The target was Migration and invasion enhancer 1.

Target sequence: MSGEPGPTSEAPPPGEIEPGSGVRIVVEYCEPCGFEATYLELASAVKEQYPGIEIESRLGGTGAFEIEINGQLVFSKLENGGFPYEKDLIEAIRRASNGEPLEKITNSRPPCVIL

Starting minibinder sequence: GDEEIKFIAEKIKKFFAFYFSEDIAESVAKFFIAVMNGDKKEIEKYKKILKKKAEHMKKVAKQFEKEVLPKVKNEKYKKMLEKFLDIMYKVLNQ

The two are predicted to dock like this:
Amino acid sequence: MSGEPGPTSEAPPPGEIEPGSGVRIVVEYCEPCGFEATYLELASAVKEQYPGIEIESRLGGTGAFEIEINGQLVFSKLENGGFPYEKDLIEAIRRASNGEPLEKITNSRPPCVIL
Amino acid sequence: GDEEIKFIAEKIKKFFAFYFSEDIAESVAKFFIAVMNGDKKEIEKYKKILKKKAEHMKKVAKQFEKEVLPKVKNEKYKKMLEKFLDIMYKVLNQ
């Protein structure tokens, strides 16, 4: 492991204010449609990778599971038909934290058929 | 027969699962089966579940009627779906 701090910013110990700093995520989803568990699982995965990240939800319309990063829509269940992979959202957050352009996540997992 | 009802129920489940979680979509499919079988106890059971989400459920039922029903060429299936939708709307508007 390198003994040097990361990029030029004032970095605290690893895992505190590093990746994801300055990134705000809003998940707009239809709670009455039964998507709360999916949101909580996704939010937990994001918080595990990016401790202290700003992630919140708000009530969405029928069938909605829509994700914004810094006010920009990056995933839409209504367009894609499924749910986002956690890894793709984690990568989108990494890009946003580095000032890279945000691209829409178009890869989606189908609704859980077995469950 | 039972196989036709199960076939249609699976299509209903898949459509509603686009808008709802799998367990809610399954309840809609089971409501359809109960209606087709005239099973009053099962109708009442799933009616209660559907009514808890009546406004969202009505919106999706209207979408189903708009997008799916016109494409059904089998007249028997179409009549079954029309009966299902008629009863569903009556239940959700109570």

All structures, and all judgments of whether a mutation helped or harmed binding, were computed rather than measured.

What the binder mutations I24W/V60Y did was sharply reduce predicted binding relative to the starting design, which served as the reference. Binder Ile24 had rested against target Cys33, while binder Val60 only grazed target Thr62. The mutant could not be placed reliably on the target. The added aromatic bulk may have crowded the interface, but neither mutation could be blamed separately.

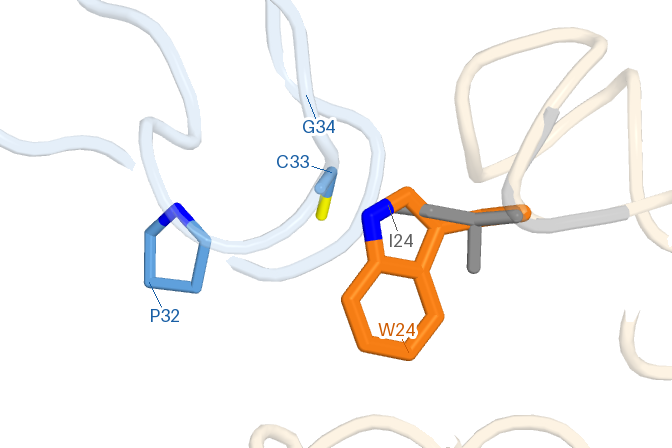
I24W overlaid on the reference pose, with the old side chain in gray, the new one in orange, and target Pro32, Cys33 and Gly34 in blue. Throughout, dashed lines are the polar contacts of just the one model drawn; some don't hold up in repeat predictions, and the text doesn't count them.

The prediction for F20W/S21N was much weaker binding. In the reference, binder loop residue Phe20 lay against target Cys33, and its neighbor Ser21 hydrogen-bonded to that cysteine's backbone and touched target Gly34. No dependable complex emerged for the mutant, suggesting that this closely fitted loop could not accommodate both larger side chains.

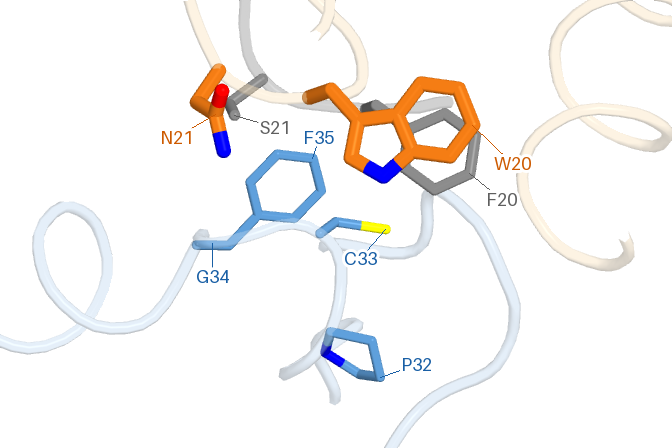
F20W/S21N beside target Pro32, Cys33, Gly34 and Phe35.

With F20M/I24L, computed binding deteriorated greatly. Binder Phe20 and Ile24 had both contacted target Cys33, and replacing them left the binding arrangement uncertain. Since methionine and leucine are also nonpolar, the shape of these side chains probably mattered as well as their hydrophobicity.

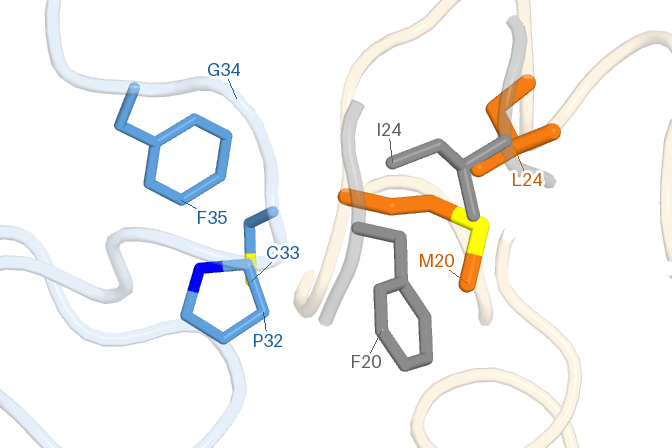
F20M/I24L near target Pro32, Cys33, Gly34 and Phe35.

Benchmarked against the reference, Y19S/S21N ranked far lower for predicted binding. Binder Tyr19, in helix 1, had covered target Thr62 and Gly63, a surface that serine would struggle to reach. The mutant had no reliable placement, but it also altered binder Ser21 beside target Cys33, so the loss of the ring was only one possible cause.

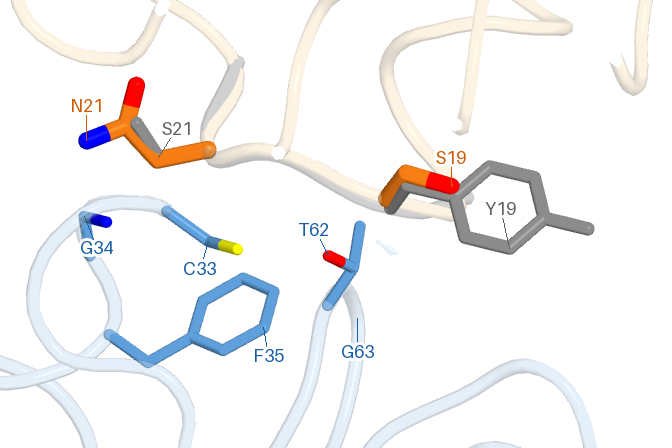
Y19S/S21N overlaid on the reference pose, with target Cys33, Gly34, Phe35, Thr62 and Gly63.

As a variant of the reference, F18M/K53I was a stronger predicted binder. Binder Phe18 had touched target Gly81 and made a backbone hydrogen bond to target Lys77, whereas Met18 lay against target Pro111. Binder Ile53 kept the lysine's contact with target Pro32, and a nonpolar side chain plausibly suited the proline ring better. The binder also shifted, bringing its Lys11 onto target Leu115 and taking its Tyr19 off target Thr62. The gain could not be assigned to either mutation, and both were carried into the new reference.

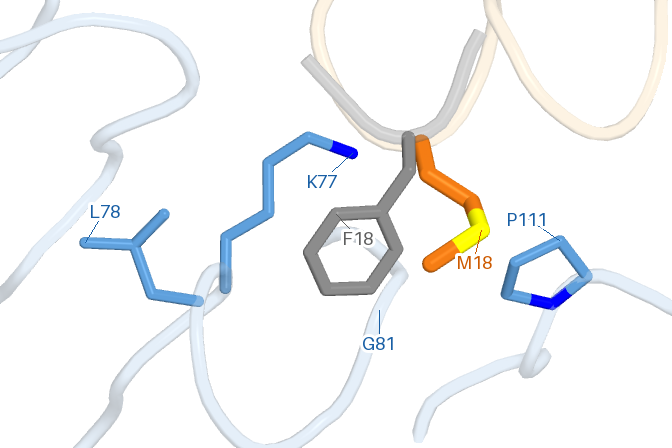
F18M among target Lys77, Leu78, Gly81 and Pro111.

The effect of I8E/I24M was to cut modelled binding severely. Binder Ile8 had brushed target Leu115, but Glu8 made no lasting contact, and binder Met24 only skimmed target Cys33 and Gly34. The binder moved, gaining contacts with target Pro111, Thr62 and Phe35, while its Lys11, Phe20 and His56 left target Leu115, Cys33 and Cys30, respectively. The new contacts apparently did not compensate.

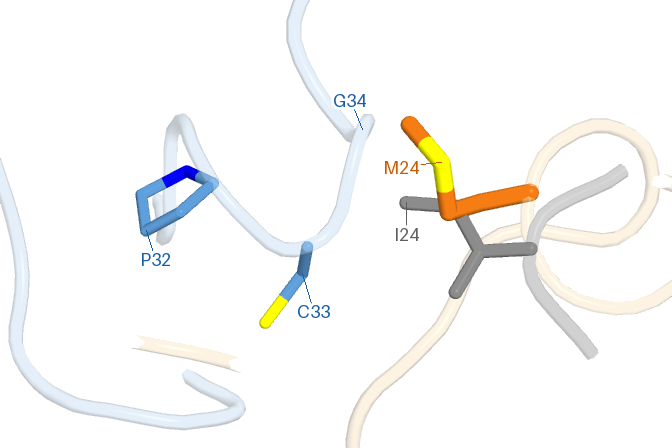
I24M beside target Pro32, Cys33 and Gly34.

K11N/S21A was predicted to strengthen binding. In binder helix 1, Asn11 met target Val113 and Ile114, whereas lysine had met target Leu115. Binder Ala21 preserved the backbone-to-backbone hydrogen bond with target Cys33 and the contact with target Gly34, and also reached target Phe35. A small nonpolar side chain may have fitted beside that residue better than serine did. Binder Lys59 also gained contact with target Thr62. This mutant became the reference.

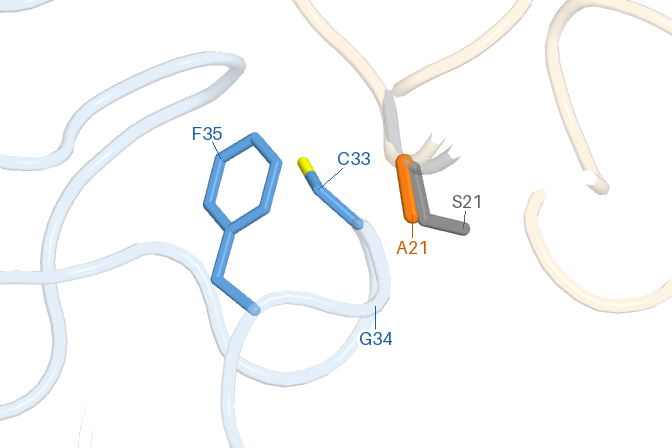
S21A beside target Cys33, Gly34 and Phe35.

With M18F/I53D, predicted binding fell far below the reference. Binder Met18 by now only grazed target Gly63, Lys77 and Gly81, while binder Ile53 sat against target Pro32. The mutant gave no trustworthy complex. Because the starting design had accommodated Phe18, a negative charge beside the proline seemed the likelier problem, though it was not tested alone.

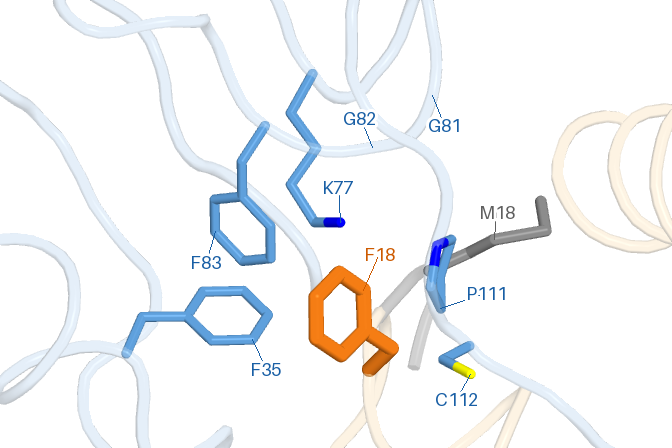
M18F with nearby target residues, including Lys77, Gly81, Phe83 and Pro111.

Compared with the reference, I12Y/F20Y ranked far lower in computed binding. Binder Ile12 had made no persistent target contact, while binder Phe20 had leaned on target Cys33. The mutant's position was unresolved. The added hydroxyl at position 20 might have been unwelcome, or Tyr12 might have disturbed the binder's own packing.

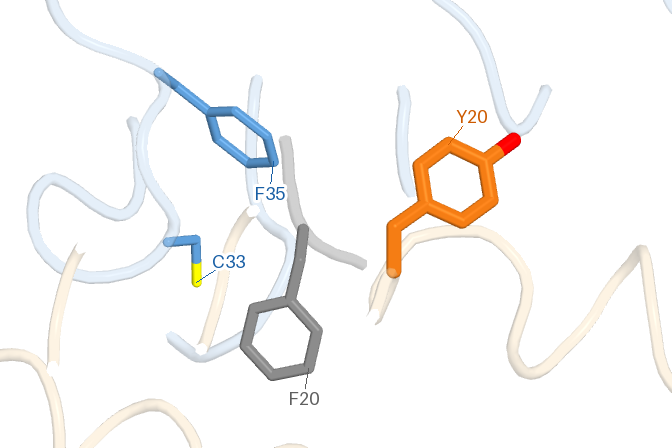
F20Y overlaid on the reference pose, beside target Cys33 and Phe35.

I24W/H56Y was a much weaker binder in the prediction. Binder Trp24 still contacted target Cys33, as isoleucine had. In binder helix 4, His56 had fitted against target Cys30, Pro32 and Thr62 and hydrogen-bonded to the threonine. Tyr56 lost both that bond and the Cys30 contact, perhaps because its longer side chain put the polar group in a different place.

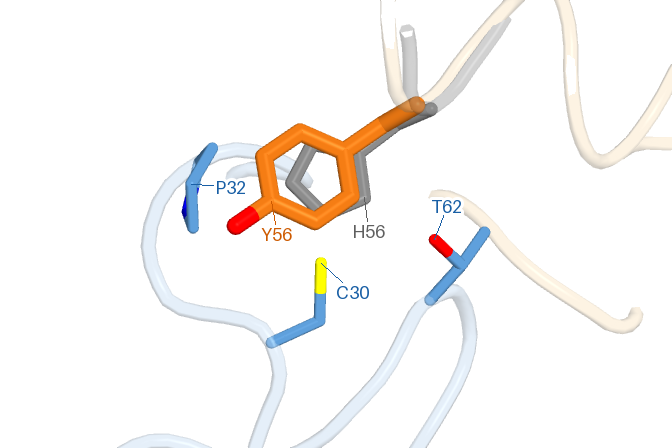
H56Y among target Cys30, Pro32 and Thr62.

What I8V/Y77Q did was lower predicted binding. Binder Ile8 had packed against target Leu115, but the shorter valine did not, and binder Phe7 and Val72 lost that leucine too. Binder position 77, in helix 5, had no sustained target contact before or after, so any effect there was presumably indirect. Loosening of the nonpolar cluster around the target's terminal leucine was a plausible explanation.

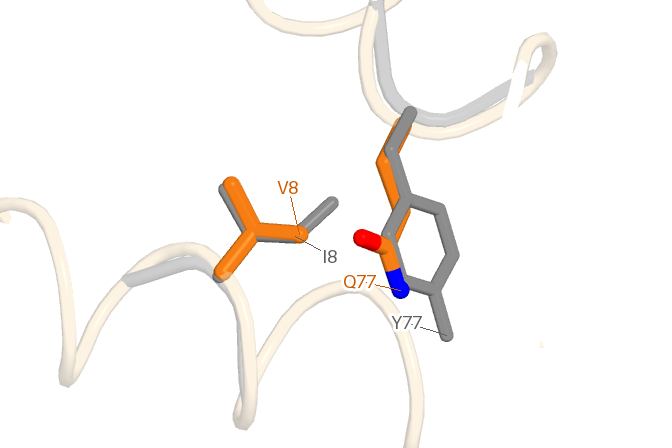
I8V/Y77Q with the reference binder overlaid on the mutant's pose and no target residue near enough to draw.

K14R/H56Y was expected to bind far more weakly. Binder Lys14 had lain against target Cys112, whereas Arg14 merely brushed target Val113, and binder Lys59 left target Thr62. Binder Tyr56 kept the histidine's contacts with target Cys30, Pro32 and Thr62 but again lacked its hydrogen bond. That recurring loss suggested the bond mattered, although H56Y was never tested alone.

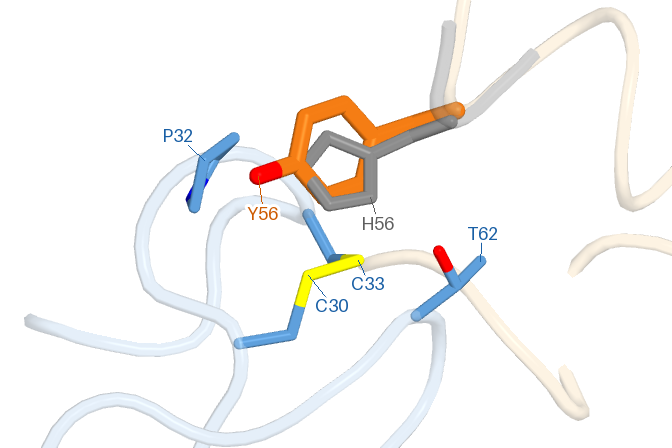
H56Y with target Cys30, Pro32, Cys33 and Thr62.

With E22D/L81W, modelled binding deteriorated sharply. Binder Glu22, in helix 2, had lightly touched target Arg109, and binder Leu81, in helix 5, had grazed target Leu115. Neither replacement kept a stable contact, but such small losses did not explain so large a decline.

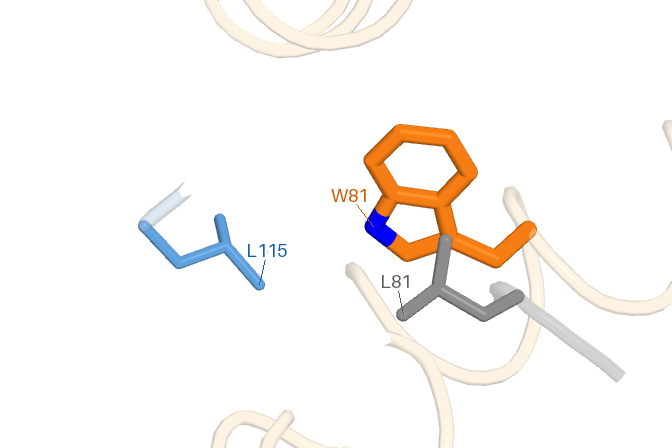
L81W near target Leu115.

Set against the reference, F20K/I53S ranked far lower for predicted binding. The mutant removed the nonpolar binder side chains facing target Cys33 and Pro32, and it could not be positioned with confidence. Lysine and serine both favor water, so covering this patch with them was probably costly.

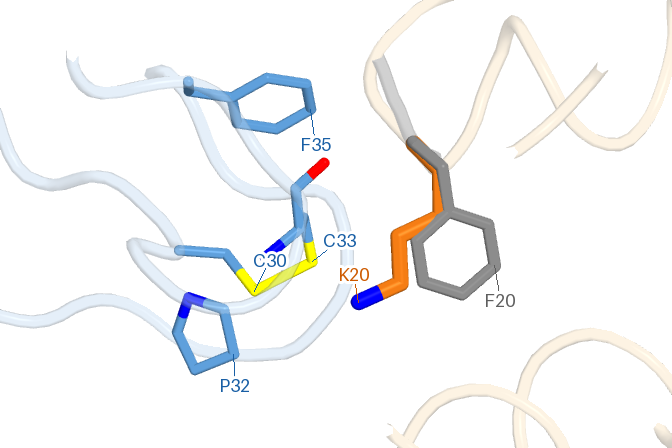
F20K overlaid on the reference pose, with target Cys30, Pro32, Cys33 and Phe35.

A17W/H56I was a far weaker computed binder than the reference. Binder Ala17 had made a backbone hydrogen bond to target Lys77, and binder His56 had bonded to target Thr62. No convincing complex was obtained. Isoleucine has no side-chain group for hydrogen bonding, and tryptophan may have been too large for the alanine's space.

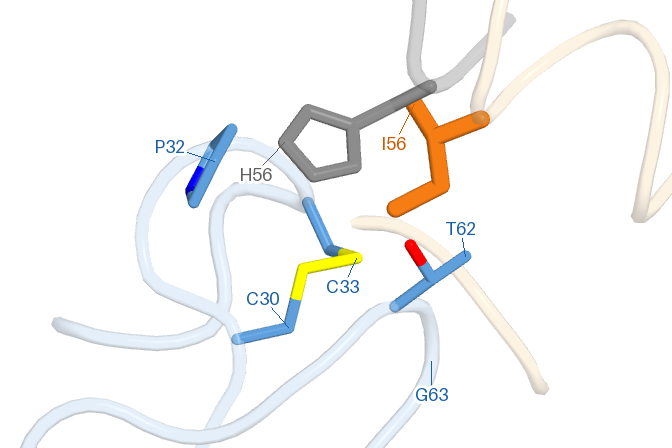
H56I among target Cys30, Pro32, Cys33, Thr62 and Gly63.

The effect of F20N/L81I was a large drop in predicted binding. Binder Phe20 had covered target Cys33, whereas binder Leu81 had scarcely reached target Leu115. The mutant's placement was uncertain, as with every other replacement of Phe20. This pattern pointed to a need for the phenyl ring, although each case included a second mutation.

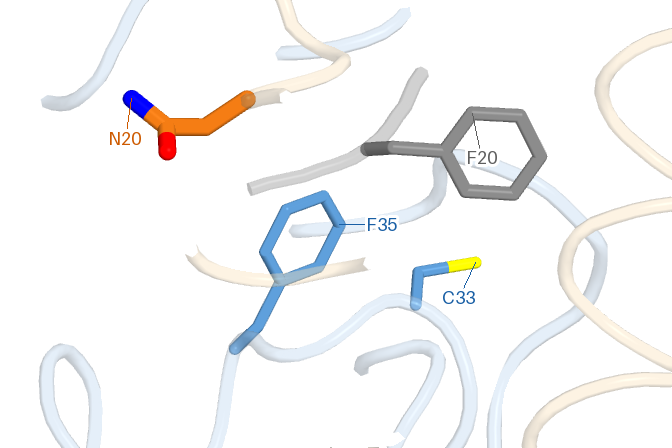
F20N overlaid on the reference pose, next to target Cys33 and Phe35.

The prediction for F15N/E22Q was greatly weakened binding. Binder Phe15 had no regular target contact, and binder Glu22 only skimmed target Arg109, yet the mutant yielded no reliable complex. The contacts offered little explanation. Possibly Phe15 helped hold helix 1 in place within the binder.

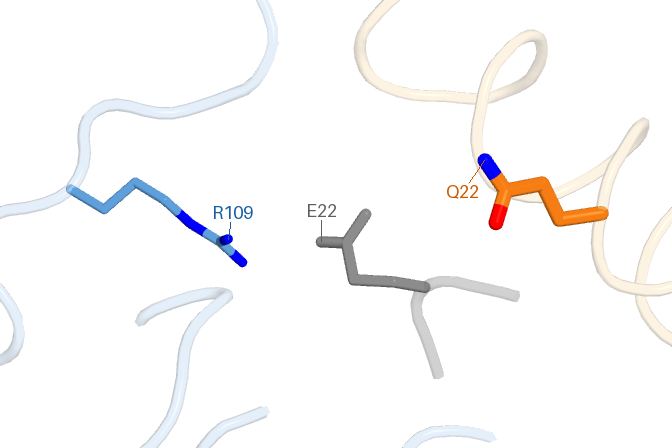
E22Q overlaid on the reference pose, near target Arg109.

With N11M/M18H, computed binding declined. Binder His18 replaced methionine's glancing contacts with packing against target Gly81 and a hydrogen bond to the backbone of target Leu78. However, binder Met11 lost the asparagine's hold on target Val113 and Ile114, binder Phe7 and Val72 left target Leu115, and binder Lys59 left target Thr62. The new bond seemingly could not offset a looser grip on the target's tail.

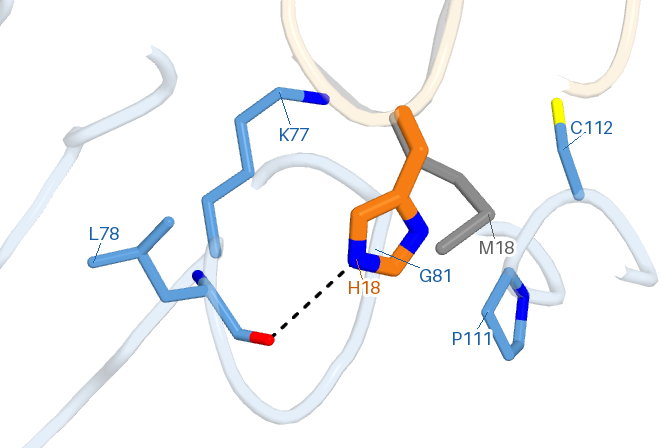
M18H among target Lys77, Leu78, Gly81, Pro111 and Cys112.

Benchmarked against the reference, F7Y/A21S ranked lower for predicted binding. Binder Tyr7 touched target Leu115 as phenylalanine had. Binder Ser21 kept the backbone bond to target Cys33 and the contact with target Gly34 but lost target Phe35, and binder His56 lost target Cys30. This agreed with a preference for alanine at position 21, without excluding a cost from Tyr7.

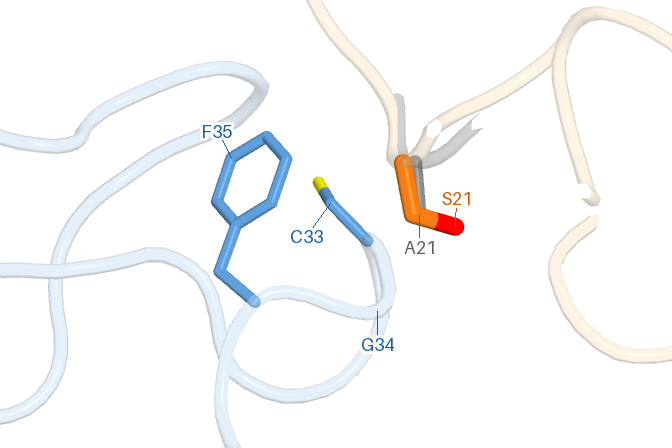
A21S beside target Cys33, Gly34 and Phe35.

The best design overall was therefore the reference carrying K11N/F18M/S21A/K53I. Its predicted binding was far better than that of the starting design, and its interface was modelled with confidence.

Final sequence: GDEEIKFIAENIKKFFAMYFAEDIAESVAKFFIAVMNGDKKEIEKYKKILKKIAEHMKKVAKQFEKEVLPKVKNEKYKKMLEKFLDIMYKVLNQ

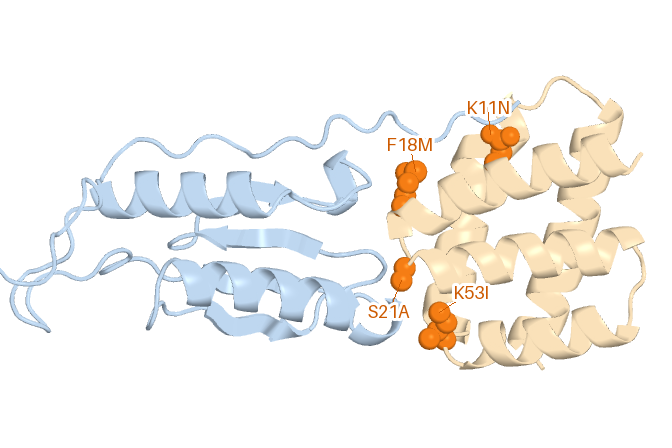
The final complex, with the target in pale blue, the binder in pale orange and the K11N/F18M/S21A/K53I side chains as orange spheres.

The predictions favored a binder that closely covered the target from Cys30 to Phe35. On the binder, this meant Phe20 and a branched nonpolar Ile24 against target Cys33, a small Ala21 bonded to that cysteine's backbone, and a nonpolar Ile53 against target Pro32. Binder His56 combined packing with a hydrogen bond to target Thr62, which binder Lys59 also touched. Binder Tyr19 covered target Gly63 and Leu78, and the small binder Ala17 made a backbone bond to target Lys77.

They also favored a hold on the target's tail, with hydrophobic binder Phe7, Ile8 and Val72 around target Leu115, a compact binder Asn11 against target Val113 and Ile114, and binder Lys14 along target Cys112. Because mutations came in pairs, these individual preferences remained inferences. The changes to avoid, by prediction, were replacing binder Phe20, Ile24 or His56, enlarging positions 17 or 21, putting aspartate or serine at 53, and shortening or charging position 8.